A proline on a surface loop marks this binding site, where several binder side chains gather around its ring. The target is an X-Tfes XVIPCD domain-containing protein from Xanthomonas, and the binder is a 93-residue minibinder.

Target sequence: MGRASDAHSERMSASLAHLAKEHGLERIDHVLLSNQTPRAAAGATVFVVQGEPSNPAHLRASMPTDVAVNTPVEQSMAKLQELDARTLAQAQSQAQERSMAQEEAVKPRSIG

Starting binder sequence: QLSKELVAIAYKARLLGDKDAAANSLYRLFVRLSKESSSMKKLFKKSSKKEIKKLFISKLKSALPASELLKEEIKNFENAISKAFDYFKKANQ

Predicted starting complex, target first:
């Protein structure tokens, strides 16, 4: 029950949010840890799942657990912000294309 | 090729120790093959679950040395195929 434990939880949450968004998940319904195998300790990999895991059509993504708990929150949030910025730029570019038939030329927005 | 993809899925399932991951990957493979190949689409429509299991296991074994997979791993992969194919047929009827 210390600050180090809280910091690891915050890093994990931010890492998983980025992982889910990067892979097109709209939400995280489950967070799962891998089972022990002859080649890997239990919990070596963490999964984010949208839908029911027992339904083969679910969406999932994974990353190494140690990466998830050790990636600084700031790094994960910066990557999320970058993904959001790309989505916004695409939406603005599409809206600009639709309005250009009647408007004067507008300087192109930065394409990243 | 199908054999290489089945090997990749089997290795992923072994590394992750997660039967749901294998079924998820196989479901997506069924969907993709059905869209990319009319012969595979026809095969999936005409074949029973038993026939699909036999075919996919045969392809997996042909791509790996006989000693590479344990009997338990083969059984788990067969179960994953069965589950994924059942859902694929329901979703694509």
């Amino acid at each position: 029950m210390g600050r180090a434990s809280d910091a690891h939880s915050e890093r994990m949450s931010a890492s998983l949010a980025h992982l889910a968004k990067e892979h097109g998940l709209e939400r995280i319904d489950h967070v799962l840890l891998s089972n022990q195998t002859p080649r890997a300790a239990a919990g070596a990999t963490v999964f984010v799942v949208q839908g029911e895991p027992s339904n083969p059509a679910h969406l999932r993504a994974s990353m190494p657990t140690d990466v998830a708990v050790n990636t600084p929150v700031e790094q994960s949030m910066a990557k999320l912000q970058e993904l959001d910025a790309r989505t916004l730029a695409q939406a603005q570019s599409q809206a600009q294309e639709r309005s250009m038939a009647q408007e004067e030329a507008v300087k192109p927005r930065s394409i990243g | 090729q199908l054999s290489k993809e089945l090997v990749a899925i089997a290795y992923k399932a072994r590394l992750l120790g997660d039967k749901d991951a294998a079924a998820n990957s196989l479901y997506r493979l069924f969907v993709r093959l059905s869209k990319e190949s009319s012969s595979m689409k026809k095969l999936f429509k005409k074949s029973s679950k038993k026939e699909i299991k036999k075919l996919f296991i045969s392809k997996l074994k042909s791509a790996l040395p006989a000693s590479e997979l344990l009997k338990e791993e083969i059984k788990n992969f067969e179960n994953a195929i069965s589950k994924a194919f059942d859902y694929f047929k329901k979703a694509n009827q």

Binder helices 2 and 5 meet the target loop from Pro53 to His58, which includes this proline, Pro56, while a binder loop reaches target Asn35, Phe47 and Arg60. All structures and changes in binding are computed predictions, unconfirmed by measurement. Substitutions are always in the binder, and each variant is compared with the baseline, the best design up to that point.

## Variant 1

Leu16→Thr with Tyr87→Gln lowers predicted affinity. In the baseline, binder loop residue Leu16 rests on target Thr45 and Phe47, and Tyr87 of helix 5 covers target Asn55 and Pro56. Smaller polar side chains may cover these surfaces less well, but the variant has no reliable modelled pose, and the two effects cannot be separated.

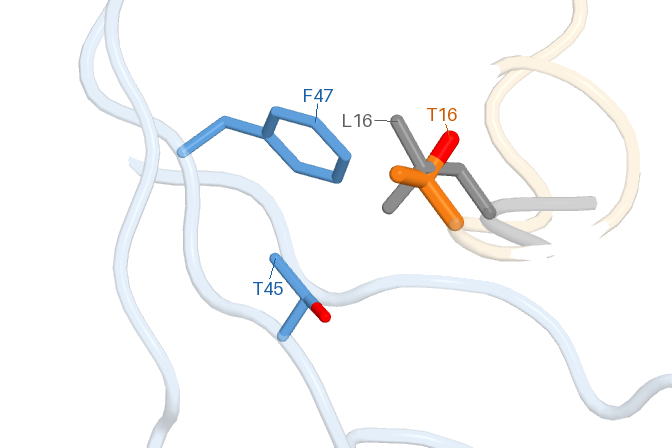
Leu16→Thr is overlaid on the baseline pose, with the old side chain gray, the new one orange, and target Thr45 and Phe47 blue. Each close-up shows one of several predicted models, with close polar atoms joined by dashes; the discussion ignores those that don't recur across predictions.

## Variant 2

Asn24→Leu is disfavored by the calculation. Asn24, in binder helix 2, hydrogen-bonds to the target backbone at Pro56 and His58 and lies against His58. Leucine is similar in size but its side chain cannot hydrogen-bond, a likely cause of the loss, although its placement is uncertain.

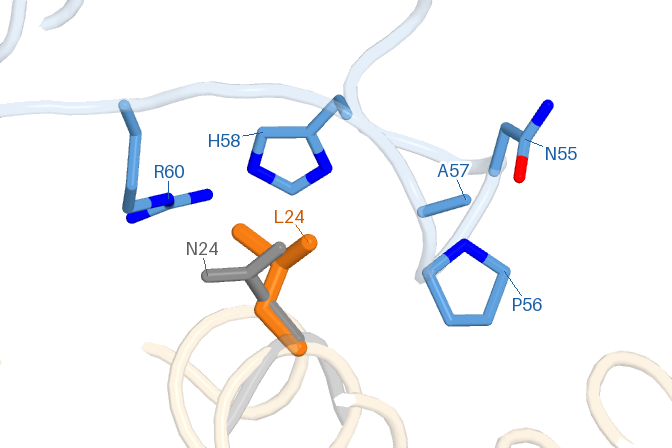
Asn24→Leu is overlaid on the baseline pose beside target Pro56 and His58.

## Variant 3

Ala21→Ile is predicted to strengthen binding greatly. Alanine at this helix 2 position hardly reaches target Arg60, whereas isoleucine packs against it, plausibly filling spare space with nonpolar surface. Binder Gly17 also gains a backbone-to-backbone hydrogen bond with target Asn35, while binder Lys83 loses its packing against target Ser54. This variant becomes the baseline.

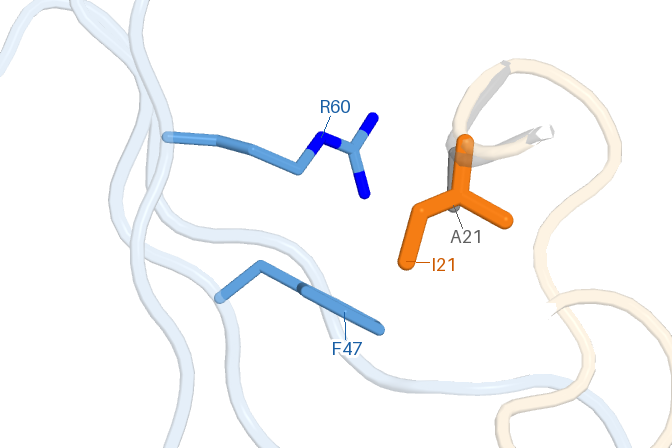
Ala21→Ile is shown with target Phe47 and Arg60.

## Variant 4

Lys83→Arg scores below the baseline. From helix 5, the lysine hydrogen-bonds to the backbone of target Ser54 and leans on Pro56. Arginine only grazes target Pro53, Ser54 and Pro56, suggesting that fit matters more here than positive charge.

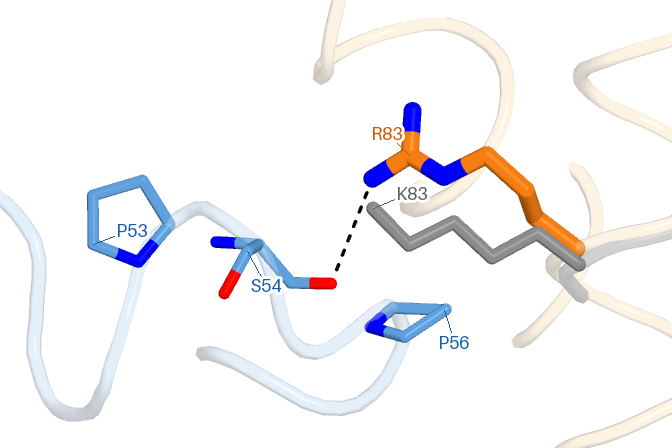
Lys83→Arg is shown with target Pro53, Ser54 and Pro56.

## Variant 5

With Gly17→Thr and Asp20→Trp, predicted affinity is much lower. The binder's loop glycine bonds through its backbone to target Asn35, and Asp20 of helix 2 sits against target Pro53. Added bulk could distort the loop or crowd the proline, but no dependable pose is available to distinguish these possibilities.

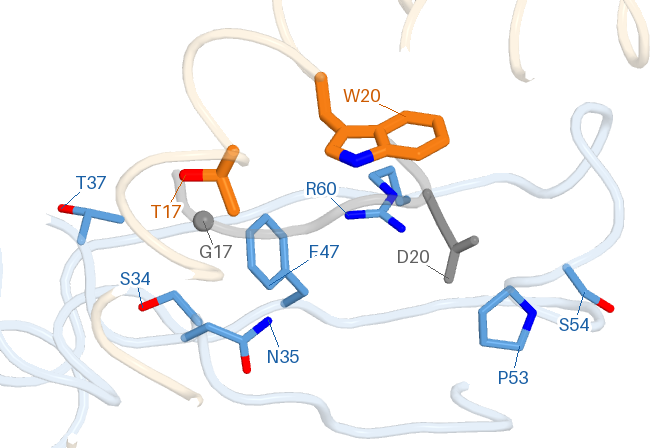
Gly17→Thr and Asp20→Trp are overlaid on the baseline pose near target Asn35 and Pro53.

## Variant 6

Ile21→Ala with Arg28→Lys is strongly disfavored by the calculation. Alanine gives up the packing against target Arg60. Arg28, in binder helix 2, hydrogen-bonds to the target backbone at Ala57 and His58, whereas lysine makes no lasting contact here. Variant 3 suggests that losing isoleucine could explain much of the decline.

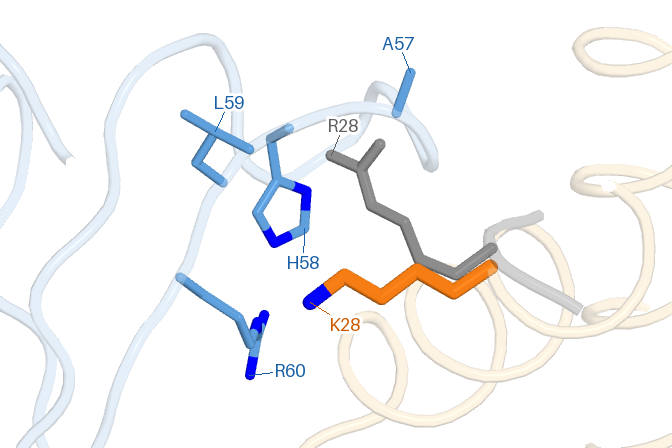
Arg28→Lys is shown with target Ala57 through Arg60.

## Variant 7

Leu15→Gln with Lys83→Tyr leaves predicted affinity essentially unchanged. Either residue at binder loop position 15 only brushes target Thr37. Tyrosine keeps the lysine's hydrogen bond to target Ser54 and its packing against Pro56, consistent with those contacts mattering more than charge. Neither substitution is carried forward.

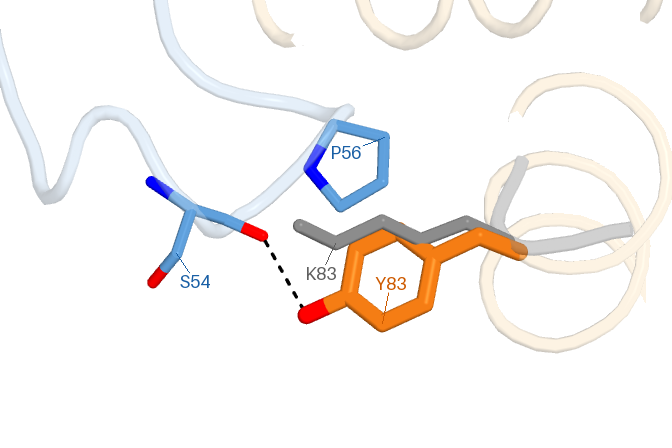
Lys83→Tyr is shown with target Ser54 and Pro56.

## Variant 8

Arg14→Ala with Asp20→Ser is expected to reduce affinity sharply. Arg14, in binder helix 1, has only a marginal contact with target Thr37 to lose, and serine still meets target Pro53. The larger changes lie nearby: binder Leu16 leaves target Thr45 and Phe47 and takes over from Gly17 the backbone-to-backbone bond with target Asn35. This rearrangement may be costly, even though binder Ile21 gains contacts with target Leu32 and Arg60.

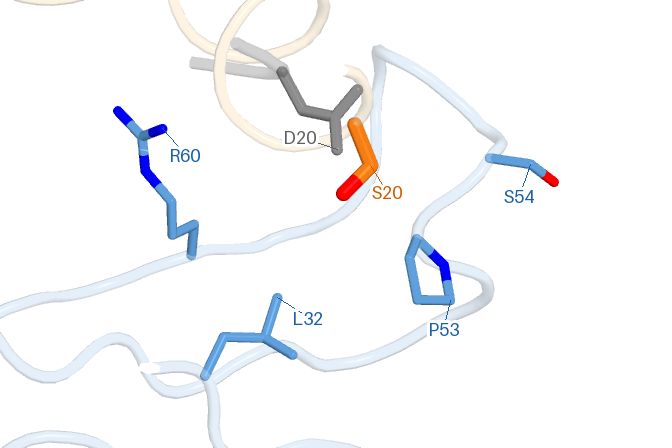
Asp20→Ser is shown with target Leu32, Pro53, Ser54 and Arg60.

## Variant 9

Ala23→Glu with Ala84→Tyr scores far below the baseline. Ala23 of helix 2 sits against target Pro56, which Ala84 of helix 5 touches lightly. There may be little room for larger side chains around this ring, although the variant cannot be placed with confidence.

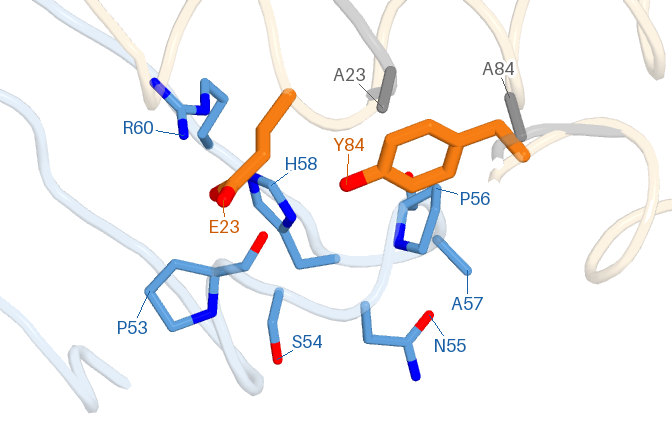
Ala23→Glu and Ala84→Tyr are overlaid on the baseline pose around target Pro56.

## Variant 10

Asn24→Ser is predicted to weaken binding greatly. Serine is polar but may be too short to reproduce the asparagine's bonds to the target backbone at Pro56 and His58. The pose is uncertain, yet together with variant 2 the result suggests a need for both reach and hydrogen bonding.

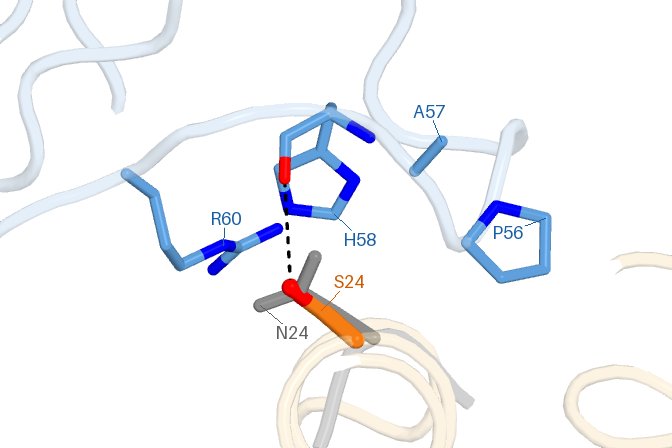
Asn24→Ser is shown with target Pro56, Ala57, His58 and Arg60.

## Variant 11

For Ala23→Ile with Tyr87→Ile, predicted affinity is far lower. Both original residues touch target Pro56. A branched side chain might crowd the proline from position 23, or cover it less well than a flat aromatic ring from position 87. No trustworthy pose settles the question.

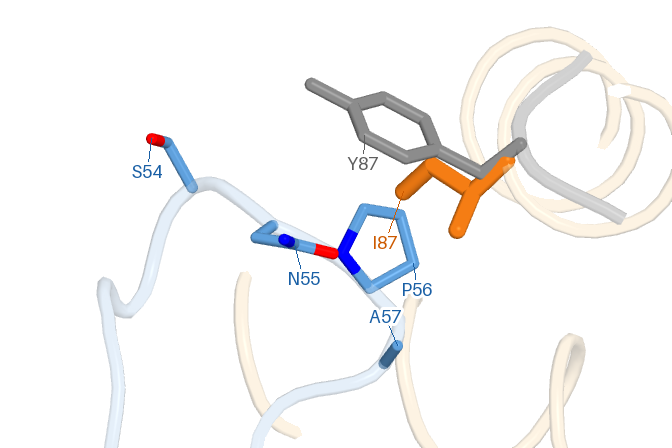
Tyr87→Ile is overlaid on the baseline pose beside target Asn55 and Pro56.

## Variant 12

Leu16→Asn with Tyr27→Leu is heavily disfavored by the calculation. Binder Leu16 contacts target Thr45 and Phe47, while Tyr27 of helix 2 lies across target Pro56 and Ala57. Aromatic rings often pair well with proline, so losing the tyrosine may matter, but its effect is not isolated and the bound arrangement is unresolved.

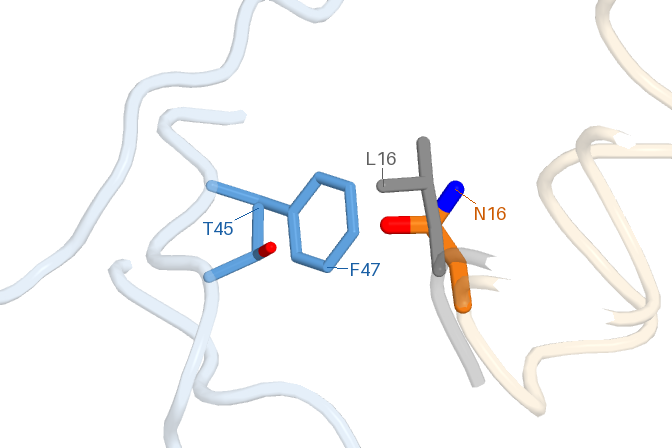
Leu16→Asn is overlaid on the baseline pose beside target Thr45 and Phe47.

## Variant 13

Arg28→Leu is expected to reduce affinity. The arginine's hydrogen bonds to the target backbone at Ala57 and His58 disappear, and leucine finds no stable contact in their place. Reaching this backbone probably takes a long hydrogen-bond donor.

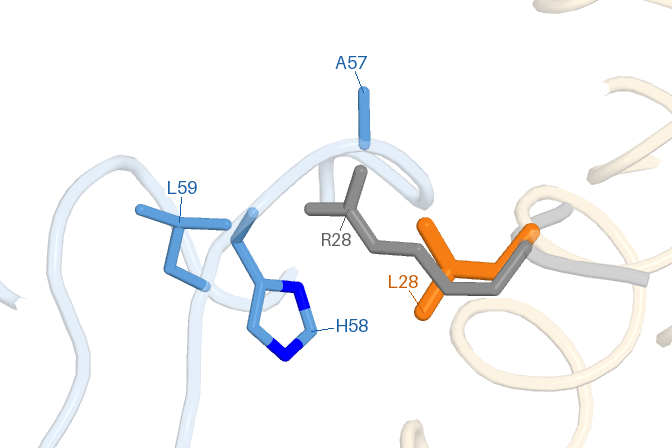
Arg28→Leu is shown with target Ala57, His58 and Leu59.

## Variant 14

Asp20→Glu with Asn24→Gln scores below the baseline. Each side chain keeps its chemistry and grows by a methylene group. Glutamate still rests on target Pro53, and glutamine retains the contacts with target His58 but loses the bond to the Pro56 backbone. The longer amide may match the spacing of this loop less well.

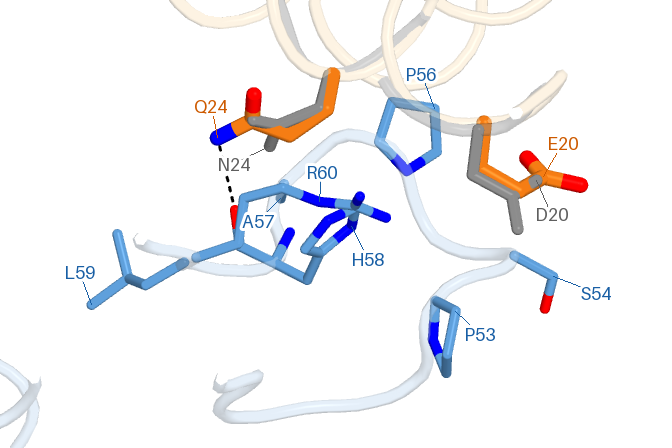
Asp20→Glu and Asn24→Gln are shown with target Pro53, Pro56 and His58.

## Variant 15

With Leu16→Gln and Ser25→Ile, predicted affinity is higher. Glutamine trades the leucine's packing on target Thr45 and Phe47 for glancing contacts with Ser34, Thr37 and Phe47. Position 25, in helix 2, has no persistent target contact before or after, and binder Lys83 regains its packing against target Ser54. These contacts do not readily explain the gain. Both substitutions enter the baseline.

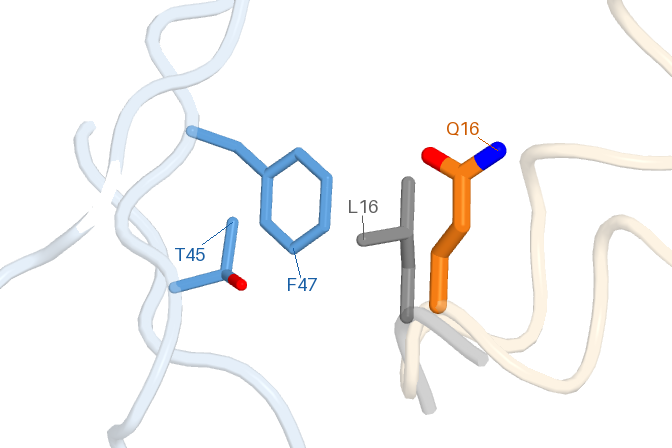
Leu16→Gln is shown with target Thr45 and Phe47.

## Variant 16

Arg14→Ser with Arg28→Lys is favored by the calculation, and both are carried forward. Neither residue at position 14 steadily contacts the target, and lysine keeps the backbone bond to target His58 but not to Ala57. Binder Gln16 settles against target Phe47 as Ile21 leaves it, and binder Lys83 loses its packing against target Ser54.

Binder Arg14 lies near target Arg39 in the starting design, so reduced repulsion is conceivable. However, variant 8 also removes this arginine, variant 6 also contains Lys28, and both score poorly. The accompanying substitutions appear to matter, and neither change can be credited alone.

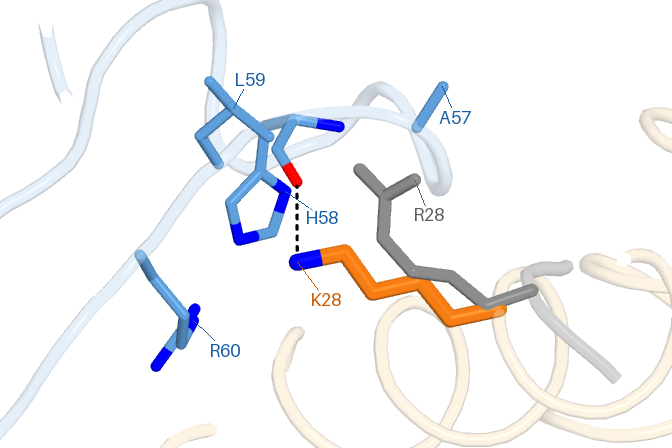
Arg28→Lys is shown with target Ala57, His58, Leu59 and Arg60.

## Variant 17

Asp18→Val with Leu70→Pro is predicted to weaken binding substantially. Both positions lie in binder loops. Valine loses the aspartate's salt bridge to target Arg60 and its packing against Phe47, while proline loses the leucine's contact with target Pro38. Neighboring contacts also shift, with binder Gln16 leaving target Phe47 and bonding to the Asn35 backbone. The lost charge pair, the lost packing and proline's rigid backbone could each contribute.

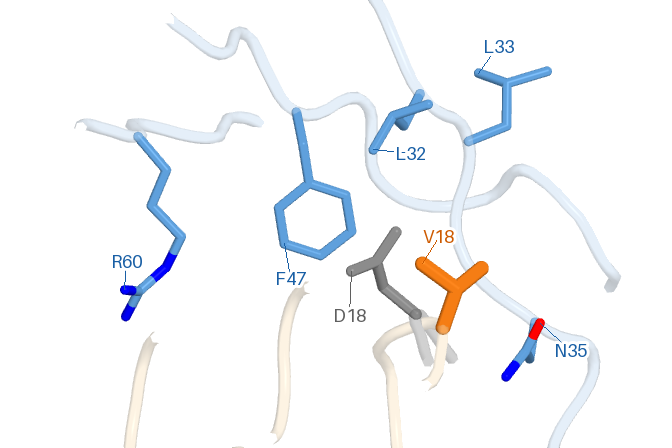
Asp18→Val is shown with target Leu32, Asn35, Phe47 and Arg60.

## Variant 18

Ile21→Ala with Tyr87→Gln scores far below the baseline. It removes the isoleucine lying against target Arg60 and the aromatic ring spanning target Asn55, Pro56 and Ala57. No reliable pose emerges, but lost packing at both sites would agree with variants 1, 6 and 11.

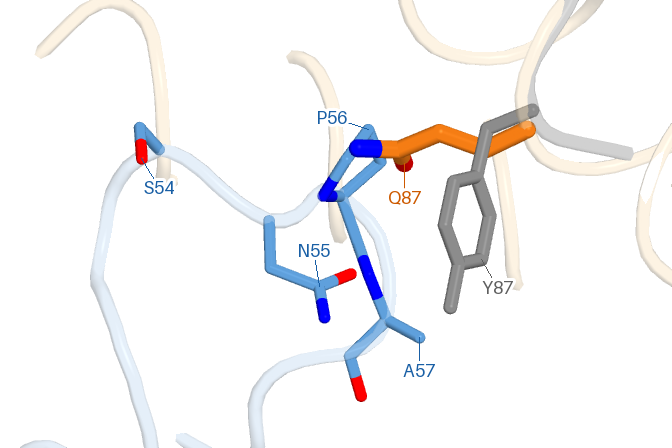
Tyr87→Gln is overlaid on the baseline pose beside target Asn55, Pro56 and Ala57.

## Variant 19

Asp18→Trp with Asp20→Asn is expected to reduce affinity greatly. Tryptophan is bulky and cannot replace the salt bridge to target Arg60, and asparagine removes the negative charge beside target Pro53. The salt bridge is a plausible cause, as in variant 17, though the binder's placement is uncertain.

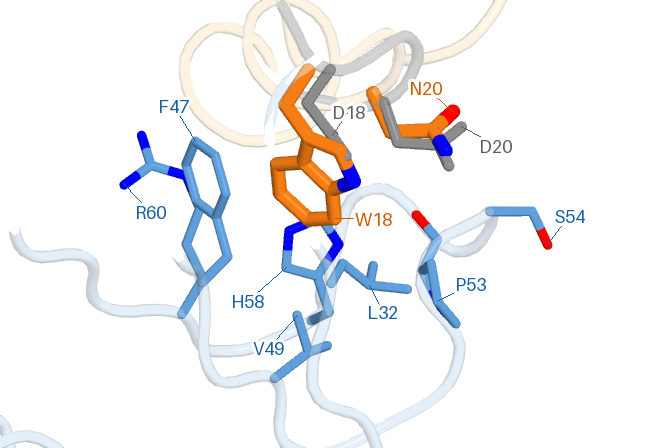
Asp18→Trp and Asp20→Asn are overlaid on the baseline pose near target Phe47, Pro53 and Arg60.

## What the predictions favor

The best design overall is variant 16, whose predicted affinity is far higher than that of the starting binder and whose interface is modelled with confidence. It carries Arg14→Ser, Leu16→Gln, Ala21→Ile, Ser25→Ile and Arg28→Lys.

Final binder sequence: QLSKELVAIAYKASLQGDKDIAANILYKLFVRLSKESSSMKKLFKKSSKKEIKKLFISKLKSALPASELLKEEIKNFENAISKAFDYFKKANQ

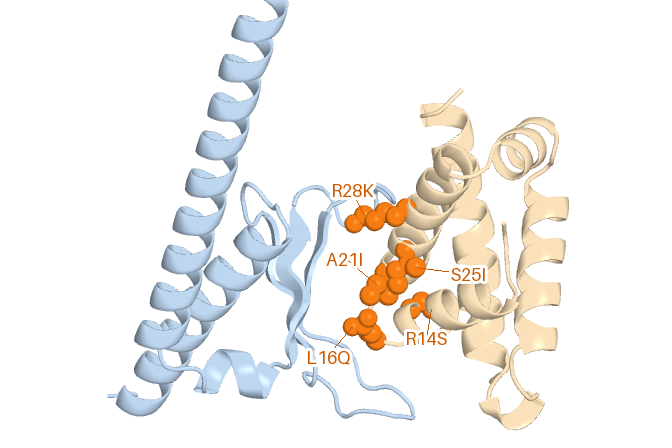
The final complex is shown with the target pale blue, the binder pale orange, and the side chains that differ from the start as orange spheres.

The predictions favor a binder that fits closely around target Pro56 and hydrogen-bonds to the neighboring backbone. Binder Asn24 is the clearest preference, since shorter and nonpolar replacements each score lower, as does a pair containing the longer amide. Position 28 suits a long donor such as lysine or arginine. Position 83 suits lysine or tyrosine, which bond to target Ser54, better than arginine. Paired substitutions further suggest keeping Ala23 and Ala84 small and Tyr27 and Tyr87 aromatic.

At target Arg60, the calculation favors nonpolar packing from binder Ile21, the only gain traced to a single substitution, alongside a salt bridge from binder Asp18. Binder Gly17 bonds to target Asn35 and binder Asp20 meets target Pro53, and every variant altering either scores lower, though none changes one alone. The final model also places binder Gln16 against target Phe47, binder Leu70 against target Pro38, and binder Glu73 in an untested salt bridge with target Arg39. The predictions argue against adding bulk at the small interface positions, removing the acid facing target Arg60, or giving up the aromatic rings and hydrogen bonds that surround the target's proline.